# Annotated walk-through: a minibinder against an SMI1/KNR4 family protein

The target is an SMI1/KNR4 family protein from *Vibrio*.

Target sequence: MINIEKKLEELNVILAIEEVNTALPPMPSSASHIVRHYKRSVLFSENVIFKPQYKTSLEGRNGDLSLEVLWGIEDSPFNIEKANQSLKNLEAESDLYSIGGSSGSNHICVSTDDNAIYLFTNGIDMTRFKLFDHADDFFNALTIEKSSGSDNSQTVSVQLDF

Starting binder sequence: MRRRRRRRRVTIEVPREYLRAVRRRARIIRMLGFTDEEFERARREVEDIARELAEELGIPDEDLDLLIDLGDEVLERARRR

Predicted structure:
């Protein structure tokens, strides 16, 4: 069993569990077993990526998908109840419960039917893709993407119109 | 007759870390929809990141203002679809 708290610390997350109401709001046990380890939303400062167990055709050139955010229980724009209301408004199947977000504004969900991890797309094609058999596999797969742009070190040129 | 302003185009060098932070929040805005209060909190967070990076990288105040304007525009575009 993966230690989610240790994995998040390896990804440079500072856990602040005691800053948030210790009681979890109502949620499926599939999600509460995950969310209890961080409670507060996590907006990664690093570019966090993973290679799914199951191909989705949405991967980048290196076979990666991103993890942008893990929803939290605090009163903020990144609240898990707010995120799941958004998922329901997209008419996602009722077994999916959103625990985070990926690039492309897609939901990363746990399924209450099989406890597997899915991607639910937030685009024209409203579909779900299995990513991992278990949450442990998902968290174990998370890594920090290292920059490959050595000749353009820390900046990019952007054109602004006034 | 309404007054028409000539557009100015400015190119700036943007820290990748800043752009990542701005784009991440823009994606979440599109994903969840923000109230005005939530949006303003996100704008302040992005502005705080810009100011921290400006101190670290020695970015002059003129360029910092442009970074903040960039962040504001990206986030506002995310609300307008």
């Amino acid at each position: 069993m993966i230690n989610i708290e240790k994995k998040l610390e390896e990804l440079n997350v500072i856990l602040a569990i005691e800053e948030v109401n210790t009681a979890l709001p109502p949620m499926p046990s599939s999600a509460s077993h995950i969310v209890r380890h961080y409670k507060r939303s996590v907006l990664f400062s690093e570019n966090v990526i993973f290679k799914p167990q199951y191909k989705t055709s949405l991967e980048g050139r290196n076979g990666d998908l991103s993890l942008e955010v893990l929803w939290g229980i605090e009163d903020s724009p990144f609240n898990i109840e707010k995120a799941n209301q958004s998922l329901k408004n997209l008419e996602a199947e009722s077994d999916l419960y959103s625990i985070g977000g990926s690039s492309g504004s897609n939901h990363i969900c746990v399924s209450t039917d099989d406890n597997a991890i899915y991607l639910f797309t937030n685009g024209i094609d409203m579909t779900r893709f299995k990513l991992f058999d278990h949450a442990d596999d998902f968290f174990n797969a998370l890594t920090i993407e290292k920059s490959s742009g050595s000749d353009n070190s820390q900046t990019v040129s952007v054109q602004l119109d006034f | 007759m309404r007054r028409r302003r000539r557009r100015r185009r400015v190119t700036i060098e943007v820290p990748r870390e800043y752009l990542r932070a701005v784009r991440r929040r823009a994606r979440i805005i599109r994903m969840l929809g923000f109230t005005d209060e939530e949006f303003e909190r996100a704008r302040r967070e992005v502005e705080d990141i810009a100011r921290e990076l400006a101190e670290e990288l020695g970015i002059p105040d003129e360029d910092l203002d442009l970074l903040i304007d960039l962040g504001d525009e990206v986030l506002e575009r995310a609300r307008r679809r």

The structures and the changes in binding described here are a computational model's predictions; none of them was observed in an experiment.

## Step 1: R7G and A42I

R7, in the binder's N-terminal loop, only grazed the target's F162. A42, on the binder's second helix, had no lasting contact with the target. With both substitutions, the design is a better predicted binder, so G7 and I42 were carried forward into the incumbent. G7 still only grazed F162, while I42 now packed against the target's P77 and F78. A larger apolar side chain beside these apolar residues probably helped, though the two substitutions were not separated.

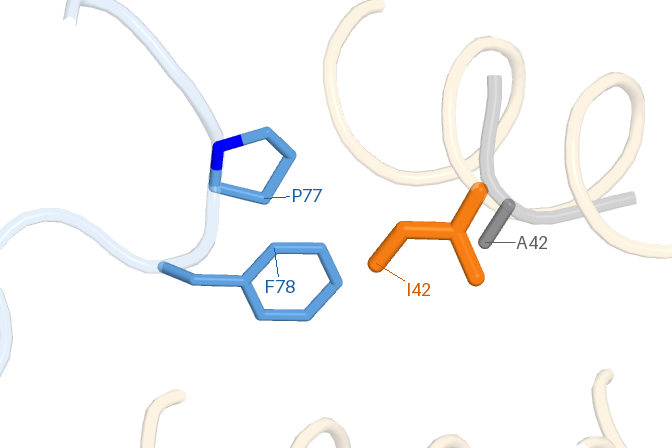
A42I, with the old side chain in gray, the new one in orange and the target's P77 and F78 in blue. In every panel, a dashed line is a polar contact in that particular model; the text counts only contacts that most of the models share.

## Step 2: R9M and V10M

Both residues sit on the binder's first strand. R9 packed on the target's Q159 and D161 and formed a salt bridge with D161; V10 paired backbone to backbone with L160 and packed on F162. The modelled interface was essentially unchanged by the pair, and the incumbent stayed. M9 kept the packing but lost the salt bridge, since methionine has no charge. M10 kept all of V10's contacts. The salt bridge may therefore count for little here.

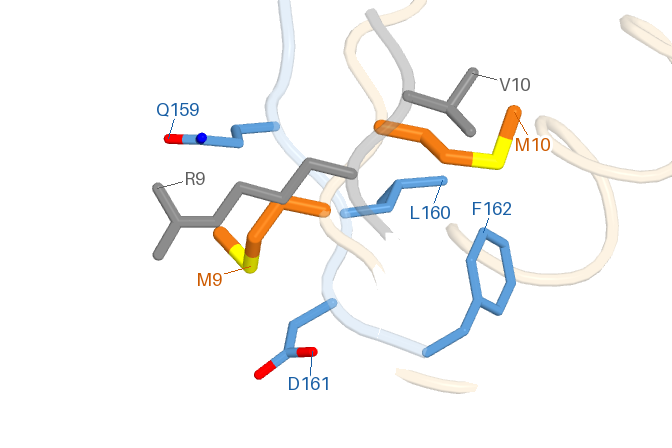
R9M and V10M beside the target's Q159, L160, D161 and F162.

## Step 3: I28A

I28, on the binder's first helix, packed against the target's V69, W71 and F78. Shortening it to alanine is predicted to impair binding severely, so I28 was kept. A28 reached only F78. Nearby, the binder's R27 lost its backbone H-bond to S105, and M31 lost its packing on N106. The likely reason is lost apolar contact: alanine is too small to cover what isoleucine covered.

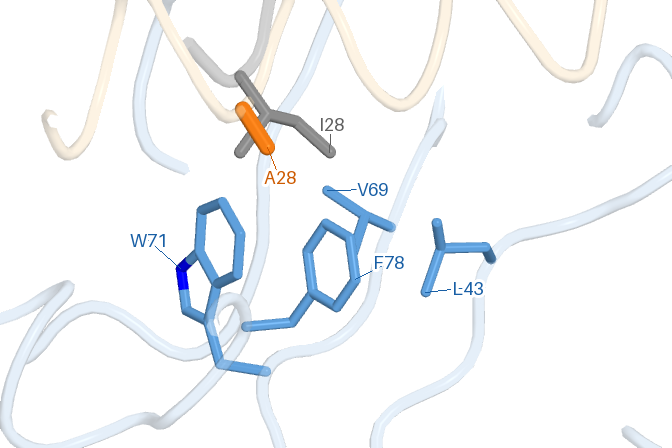
I28A, with the target's L43, V69, W71 and F78.

## Step 4: M31V and R41E

M31, on the first helix, packed on the target's W71, G101, S105, N106 and H107, and its backbone H-bonded to S86. R41, on the second helix, used its side chain to H-bond to the backbone of D75. Together the substitutions made a far poorer predicted binder, and the incumbent stood. The model gave no dependable placement for the variant, so there are no new contacts to read. Valine is shorter than methionine and E41 reverses a charge near D75; either could be at fault.

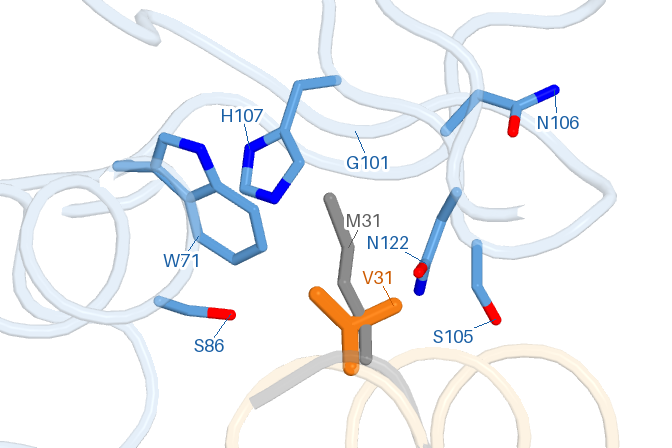
M31V, with target residues including W71, S86, G101, S105 and H107.

## Step 5: I12L, R20P and M31Q

I12, on the first strand, paired backbone to backbone with the target's V158 and packed on L160. R20, on the first helix, H-bonded through its side chain to the backbone of S45 and packed on N47. M31 had the contacts described in step 4. The modelled interface deteriorated drastically with all three changed, and none was kept. Again the variant had no reliable pose. Proline tends to disrupt a helix, and glutamine puts a polar group where methionine was apolar, but this step cannot apportion the blame.

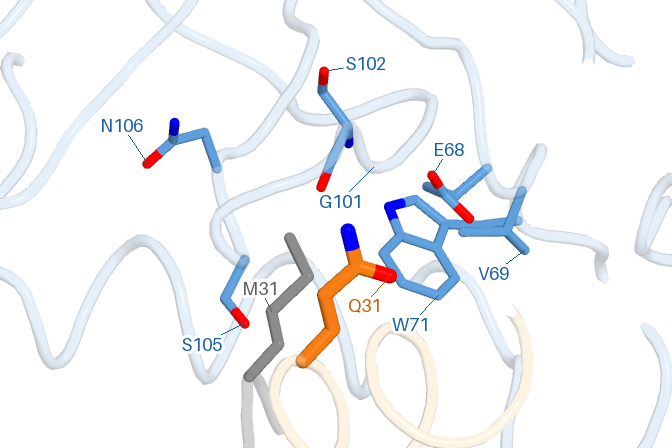
M31Q laid onto the earlier design's pose, near the target's E68, V69, W71, G101, S102, S105 and N106.

## Step 6: E13M

E13, on the first strand, H-bonded to the target's T155 and S157 and packed on both. Replacing it with methionine left predicted binding about level, and E13 remained. M13 still packed on T155 and S157 but made no H-bonds to them. Retained packing may have compensated for the lost polar contacts.

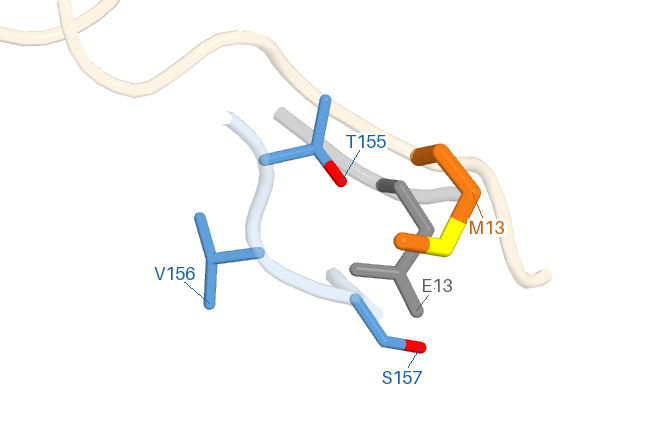
E13M beside the target's T155, V156 and S157.

## Step 7: I12L, P15Y and E45Y

I12 again paired with V158 and packed on L160. P15, at the end of the first strand, lightly touched the target's Q154 and T155, and E45, on the second helix, grazed F78. This trio is predicted to impair binding heavily, and the incumbent was retained. With no trustworthy pose for the variant, the contacts explain nothing. The two bulky tyrosines may have been hard to accommodate, but that is only a guess.

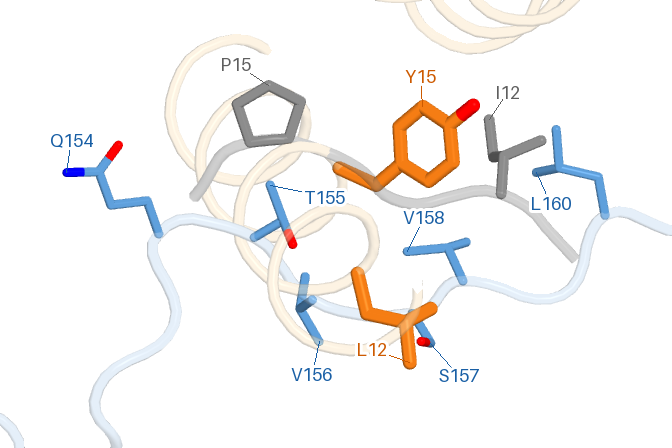
I12L and P15Y laid onto the earlier design's pose, with the target's Q154 to V158 and L160.

## Step 8: R6G, R8E and I12L

R6 and R8 lie in the N-terminal loop. R6 grazed the target's F162, while R8 paired with it backbone to backbone. I12 had its usual contacts with V158 and L160. The variant was on a par with the incumbent as a predicted binder, so nothing changed hands. G6 lost its slight contact, E8 kept the backbone pairing, and L12 kept both of I12's contacts. Leucine and isoleucine are similar in size and both apolar, which probably explains why L12 was tolerated. It also makes I12L a less likely culprit in steps 5 and 7.

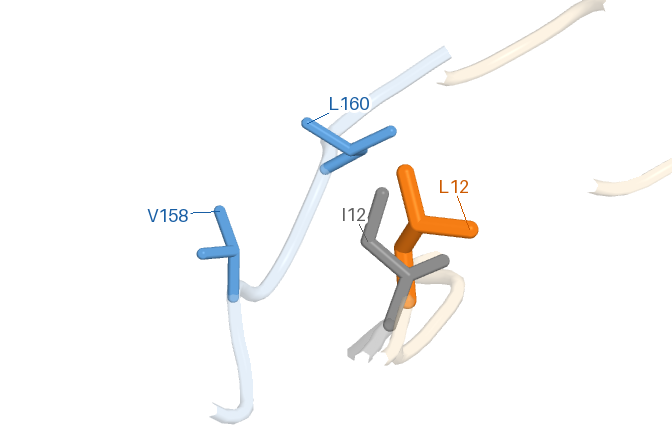
I12L beside the target's V158 and L160.

## Step 9: T11P and R25F

T11, on the first strand, lightly touched the target's S157, V158 and Q159. R25, on the first helix, packed on L43. With both replaced, the design is a poorer predicted binder, and neither was adopted. F25 kept L43 and added F78, but on the binder's strand R8 lost its backbone pairing with F162 and V10 its packing there. Proline often fits badly within a strand, so P11 may have cost more than F25 gained; the step does not isolate either.

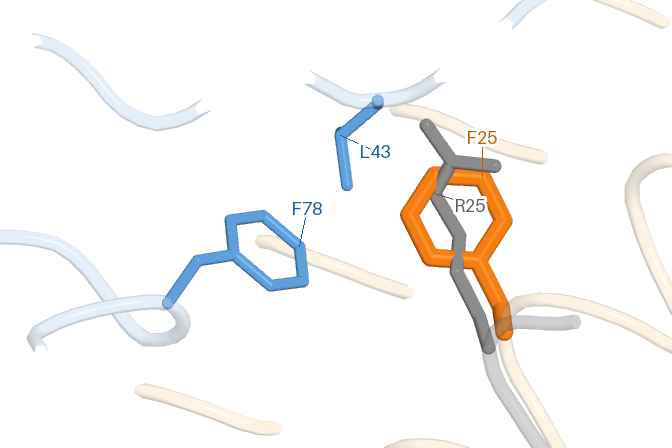
R25F with the target's L43 and F78.

## Step 10: G33D

G33, in the loop after the first helix, made a backbone H-bond to the target's K82. Putting aspartate there is predicted to improve binding, and D33 joined the incumbent. The backbone H-bond persisted, and the new side chain made no clear contact of its own. Elsewhere, R27 gained packing on E68 and I28 on L43, while M31 lost N106. These small shifts do not clearly explain the gain.

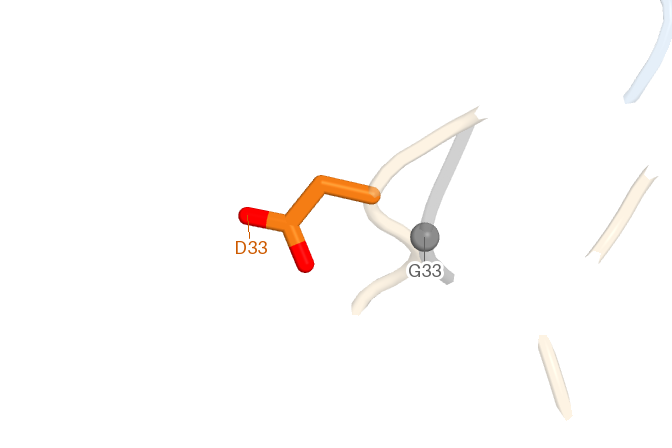
G33D, where no target residue lies close enough to be drawn.

## Step 11: R24Q, E55R and L57Y

R24, on the first helix, packed on the target's L43, F44 and E68, formed a salt bridge with E68, and H-bonded through its side chain to the backbone of F44, E46 and E68. On the second helix, E55 had no steady contact and L57 only brushed Q154. The modelled interface improved with the three substitutions, and all were carried forward. Q24 kept L43 and its H-bonds to the backbone of F44 and E68. Y57 H-bonded to Q154 and packed on Q154 and T155; R55 still touched nothing steadily. Tyrosine's ability to combine packing with an H-bond may have contributed, but the gain belongs to the set.

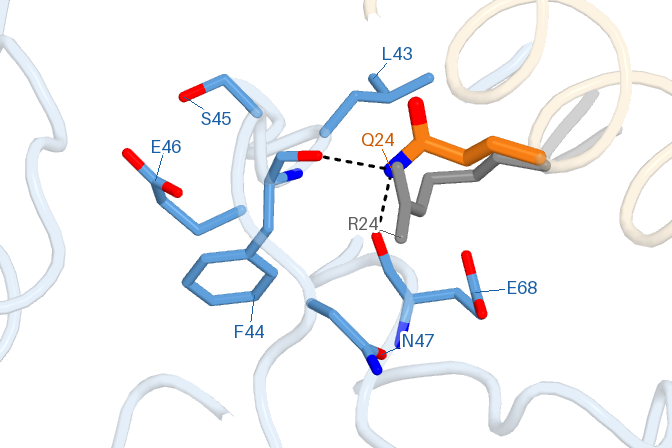
R24Q near the target's L43, F44, S45, E46, N47 and E68.

## Step 12: I12L and E38D

I12 still paired with V158 and packed on L160. E38, on the second helix, formed a salt bridge with the target's K82. Predicted binding barely moved, and the incumbent stayed. L12 reproduced I12's contacts, and D38 kept the salt bridge while also packing on P77. Aspartate carries the same charge as glutamate, which likely made the exchange tolerable, even though R20 lost a salt bridge with E68.

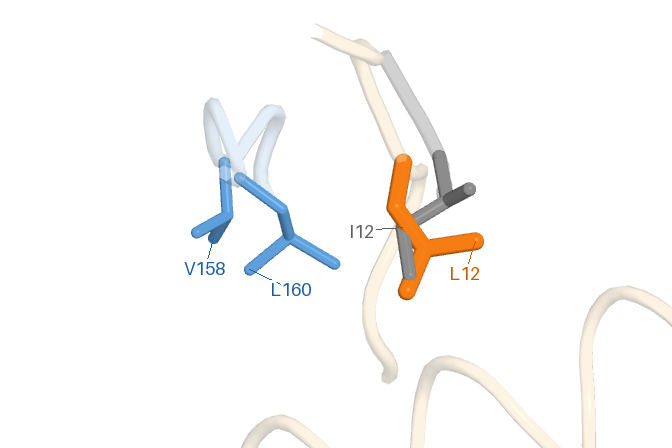
I12L in the updated design, with the target's V158 and L160.

## Step 13: Q24Y

Q24 packed on the target's L43 and H-bonded through its side chain to the backbone of F44 and E68. Tyrosine at this position made a far poorer predicted binder, so Q24 stayed. Y24 packed on L43 and F44 but kept only the H-bond to F44. The neighboring R20 lost its side-chain H-bonds to the backbone of F44 and E46. The bulk of the aromatic ring probably disturbed this polar network.

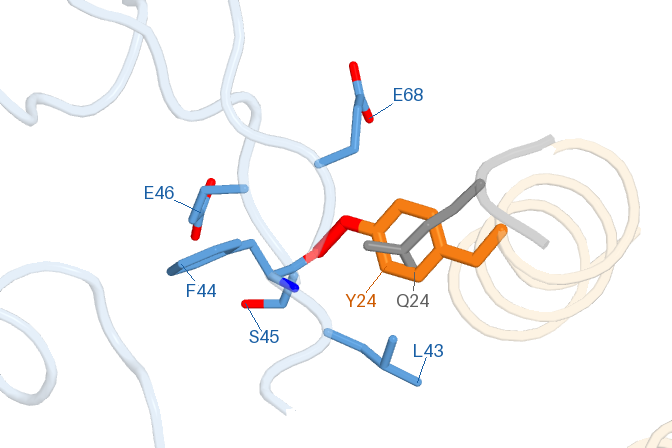
Q24Y with the target's L43, F44, S45, E46 and E68.

## Step 14: R41E

R41 formed a salt bridge with the target's D75, H-bonded through its side chain to that residue's backbone, and packed on P77. Reversing its charge left the modelled interface at much the same level, and R41 was retained. E41 kept only the packing on P77. The contacts with D75 therefore seem to matter little, which shifts suspicion for step 4 toward M31V.

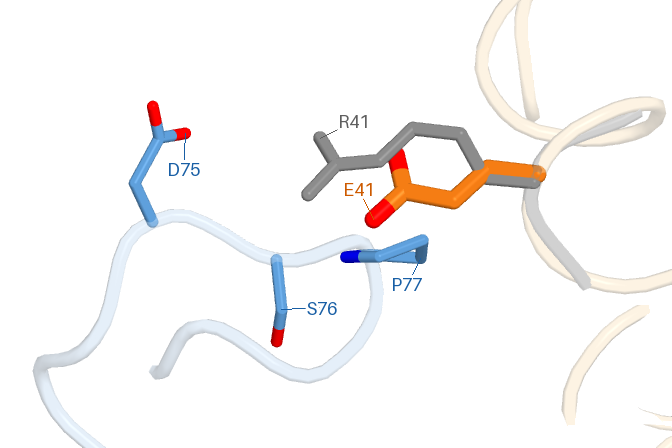
R41E beside the target's D75, S76 and P77.

## Step 15: R8E, E38D and R81Q

R8 paired backbone to backbone with the target's F162 and packed on it. E38 held its salt bridge with K82, and R81, at the C-terminus, touched nothing steadily. The combination was neither a better nor a poorer predicted binder, and the incumbent stood. E8 only skimmed L160, D161 and F162, but the binder's G7 took over the backbone pairing with F162, which may have offset the loss. D38 kept its salt bridge, and Q81 remained without steady contact.

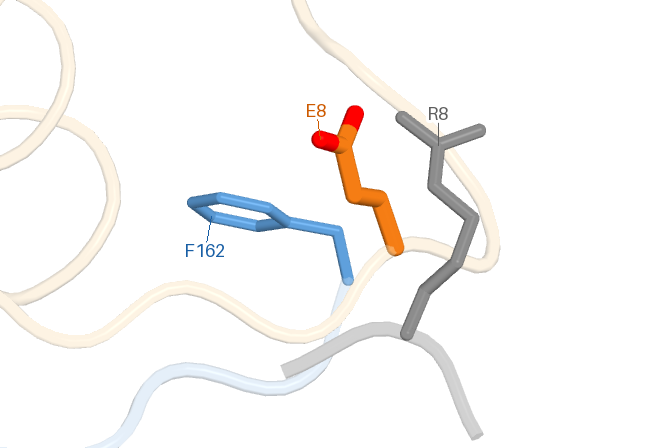
R8E near the target's F162.

## Step 16: P15A, R27M and M31Y

P15 lightly touched the target's Q154 and T155. R27, on the first helix, formed a salt bridge with E68, packed on E68 and S103, and H-bonded to the backbone of S103 with its side chain and to S105 with its backbone. M31 packed on W71, G101, S105 and H107, with its backbone H-bonded to S86. Changing all three is predicted to impair binding greatly, and none was kept. The variant's pose was not dependable. Losing R27's charge and placing a bulky ring at 31 are both plausible causes.

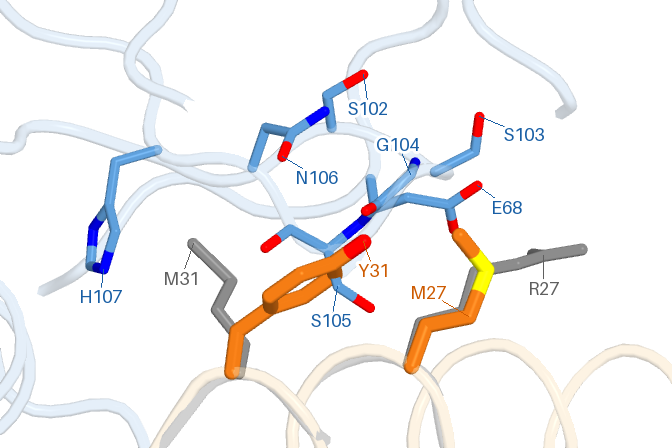
R27M and M31Y laid onto the earlier design's pose, near the target's E68 and S102 to H107.

## Step 17: R8E and E38D

This was step 15's combination without R81Q, so R8 again began with F162 and E38 with K82. Predicted binding held steady, and the incumbent was unchanged. E8 kept the backbone pairing with F162, and D38 kept the salt bridge with K82. R27 lost some contact with E68 and S103, without a visible penalty. Backbone pairing does not depend directly on side-chain charge, which may be why E8 was tolerated.

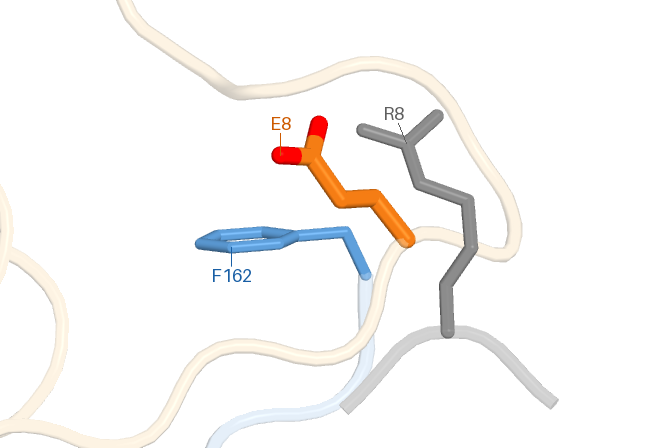
R8E with the target's F162 in the last variant.

## The final design

The best design overall was the incumbent from step 11, carrying R7G, G33D, A42I, R24Q, E55R and L57Y. It is a far better predicted binder than the starting design.

Final binder sequence: MRRRRRGRRVTIEVPREYLRAVRQRARIIRMLDFTDEEFERIRREVEDIARELAREYGIPDEDLDLLIDLGDEVLERARRR

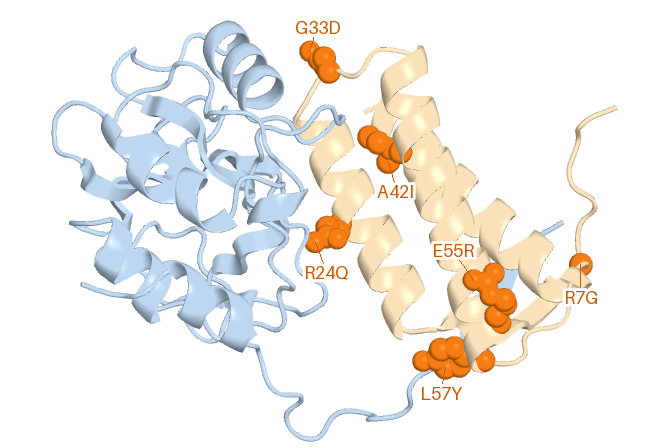
The whole final complex, with the target in pale blue, the binder in pale orange and the side chains that differ from the start as orange spheres.

## What this target wants from a binder

The predictions favor an apolar core on the binder's first helix. I28 should stay large and apolar to cover the target's V69, W71 and F78; alanine alone was very costly. M31, facing W71, G101, S105 and H107, is best left as methionine: valine, glutamine and tyrosine all appeared in failed combinations, though never alone. At 42, isoleucine suits P77 and F78, with the caveat that it arrived alongside R7G.

Along the first strand, the predictions favor keeping the backbone pairing with the target's V156 to F162. Position 12 accepts isoleucine or leucine, and positions 8, 9, 10 and 13 tolerated the side-chain changes tried. Proline at 11 is best avoided, though it was tested only together with R25F.

Near the target's F44 and E68, a polar, modestly sized side chain such as Q24 is favored over a bulky tyrosine. R20 and R27 face E68 with matching charge and are prudent to keep, although their replacements were never isolated. At 38, either acidic residue can meet K82. Y57 offers useful contacts with Q154 and T155, and D33 was favored for reasons the contacts leave open.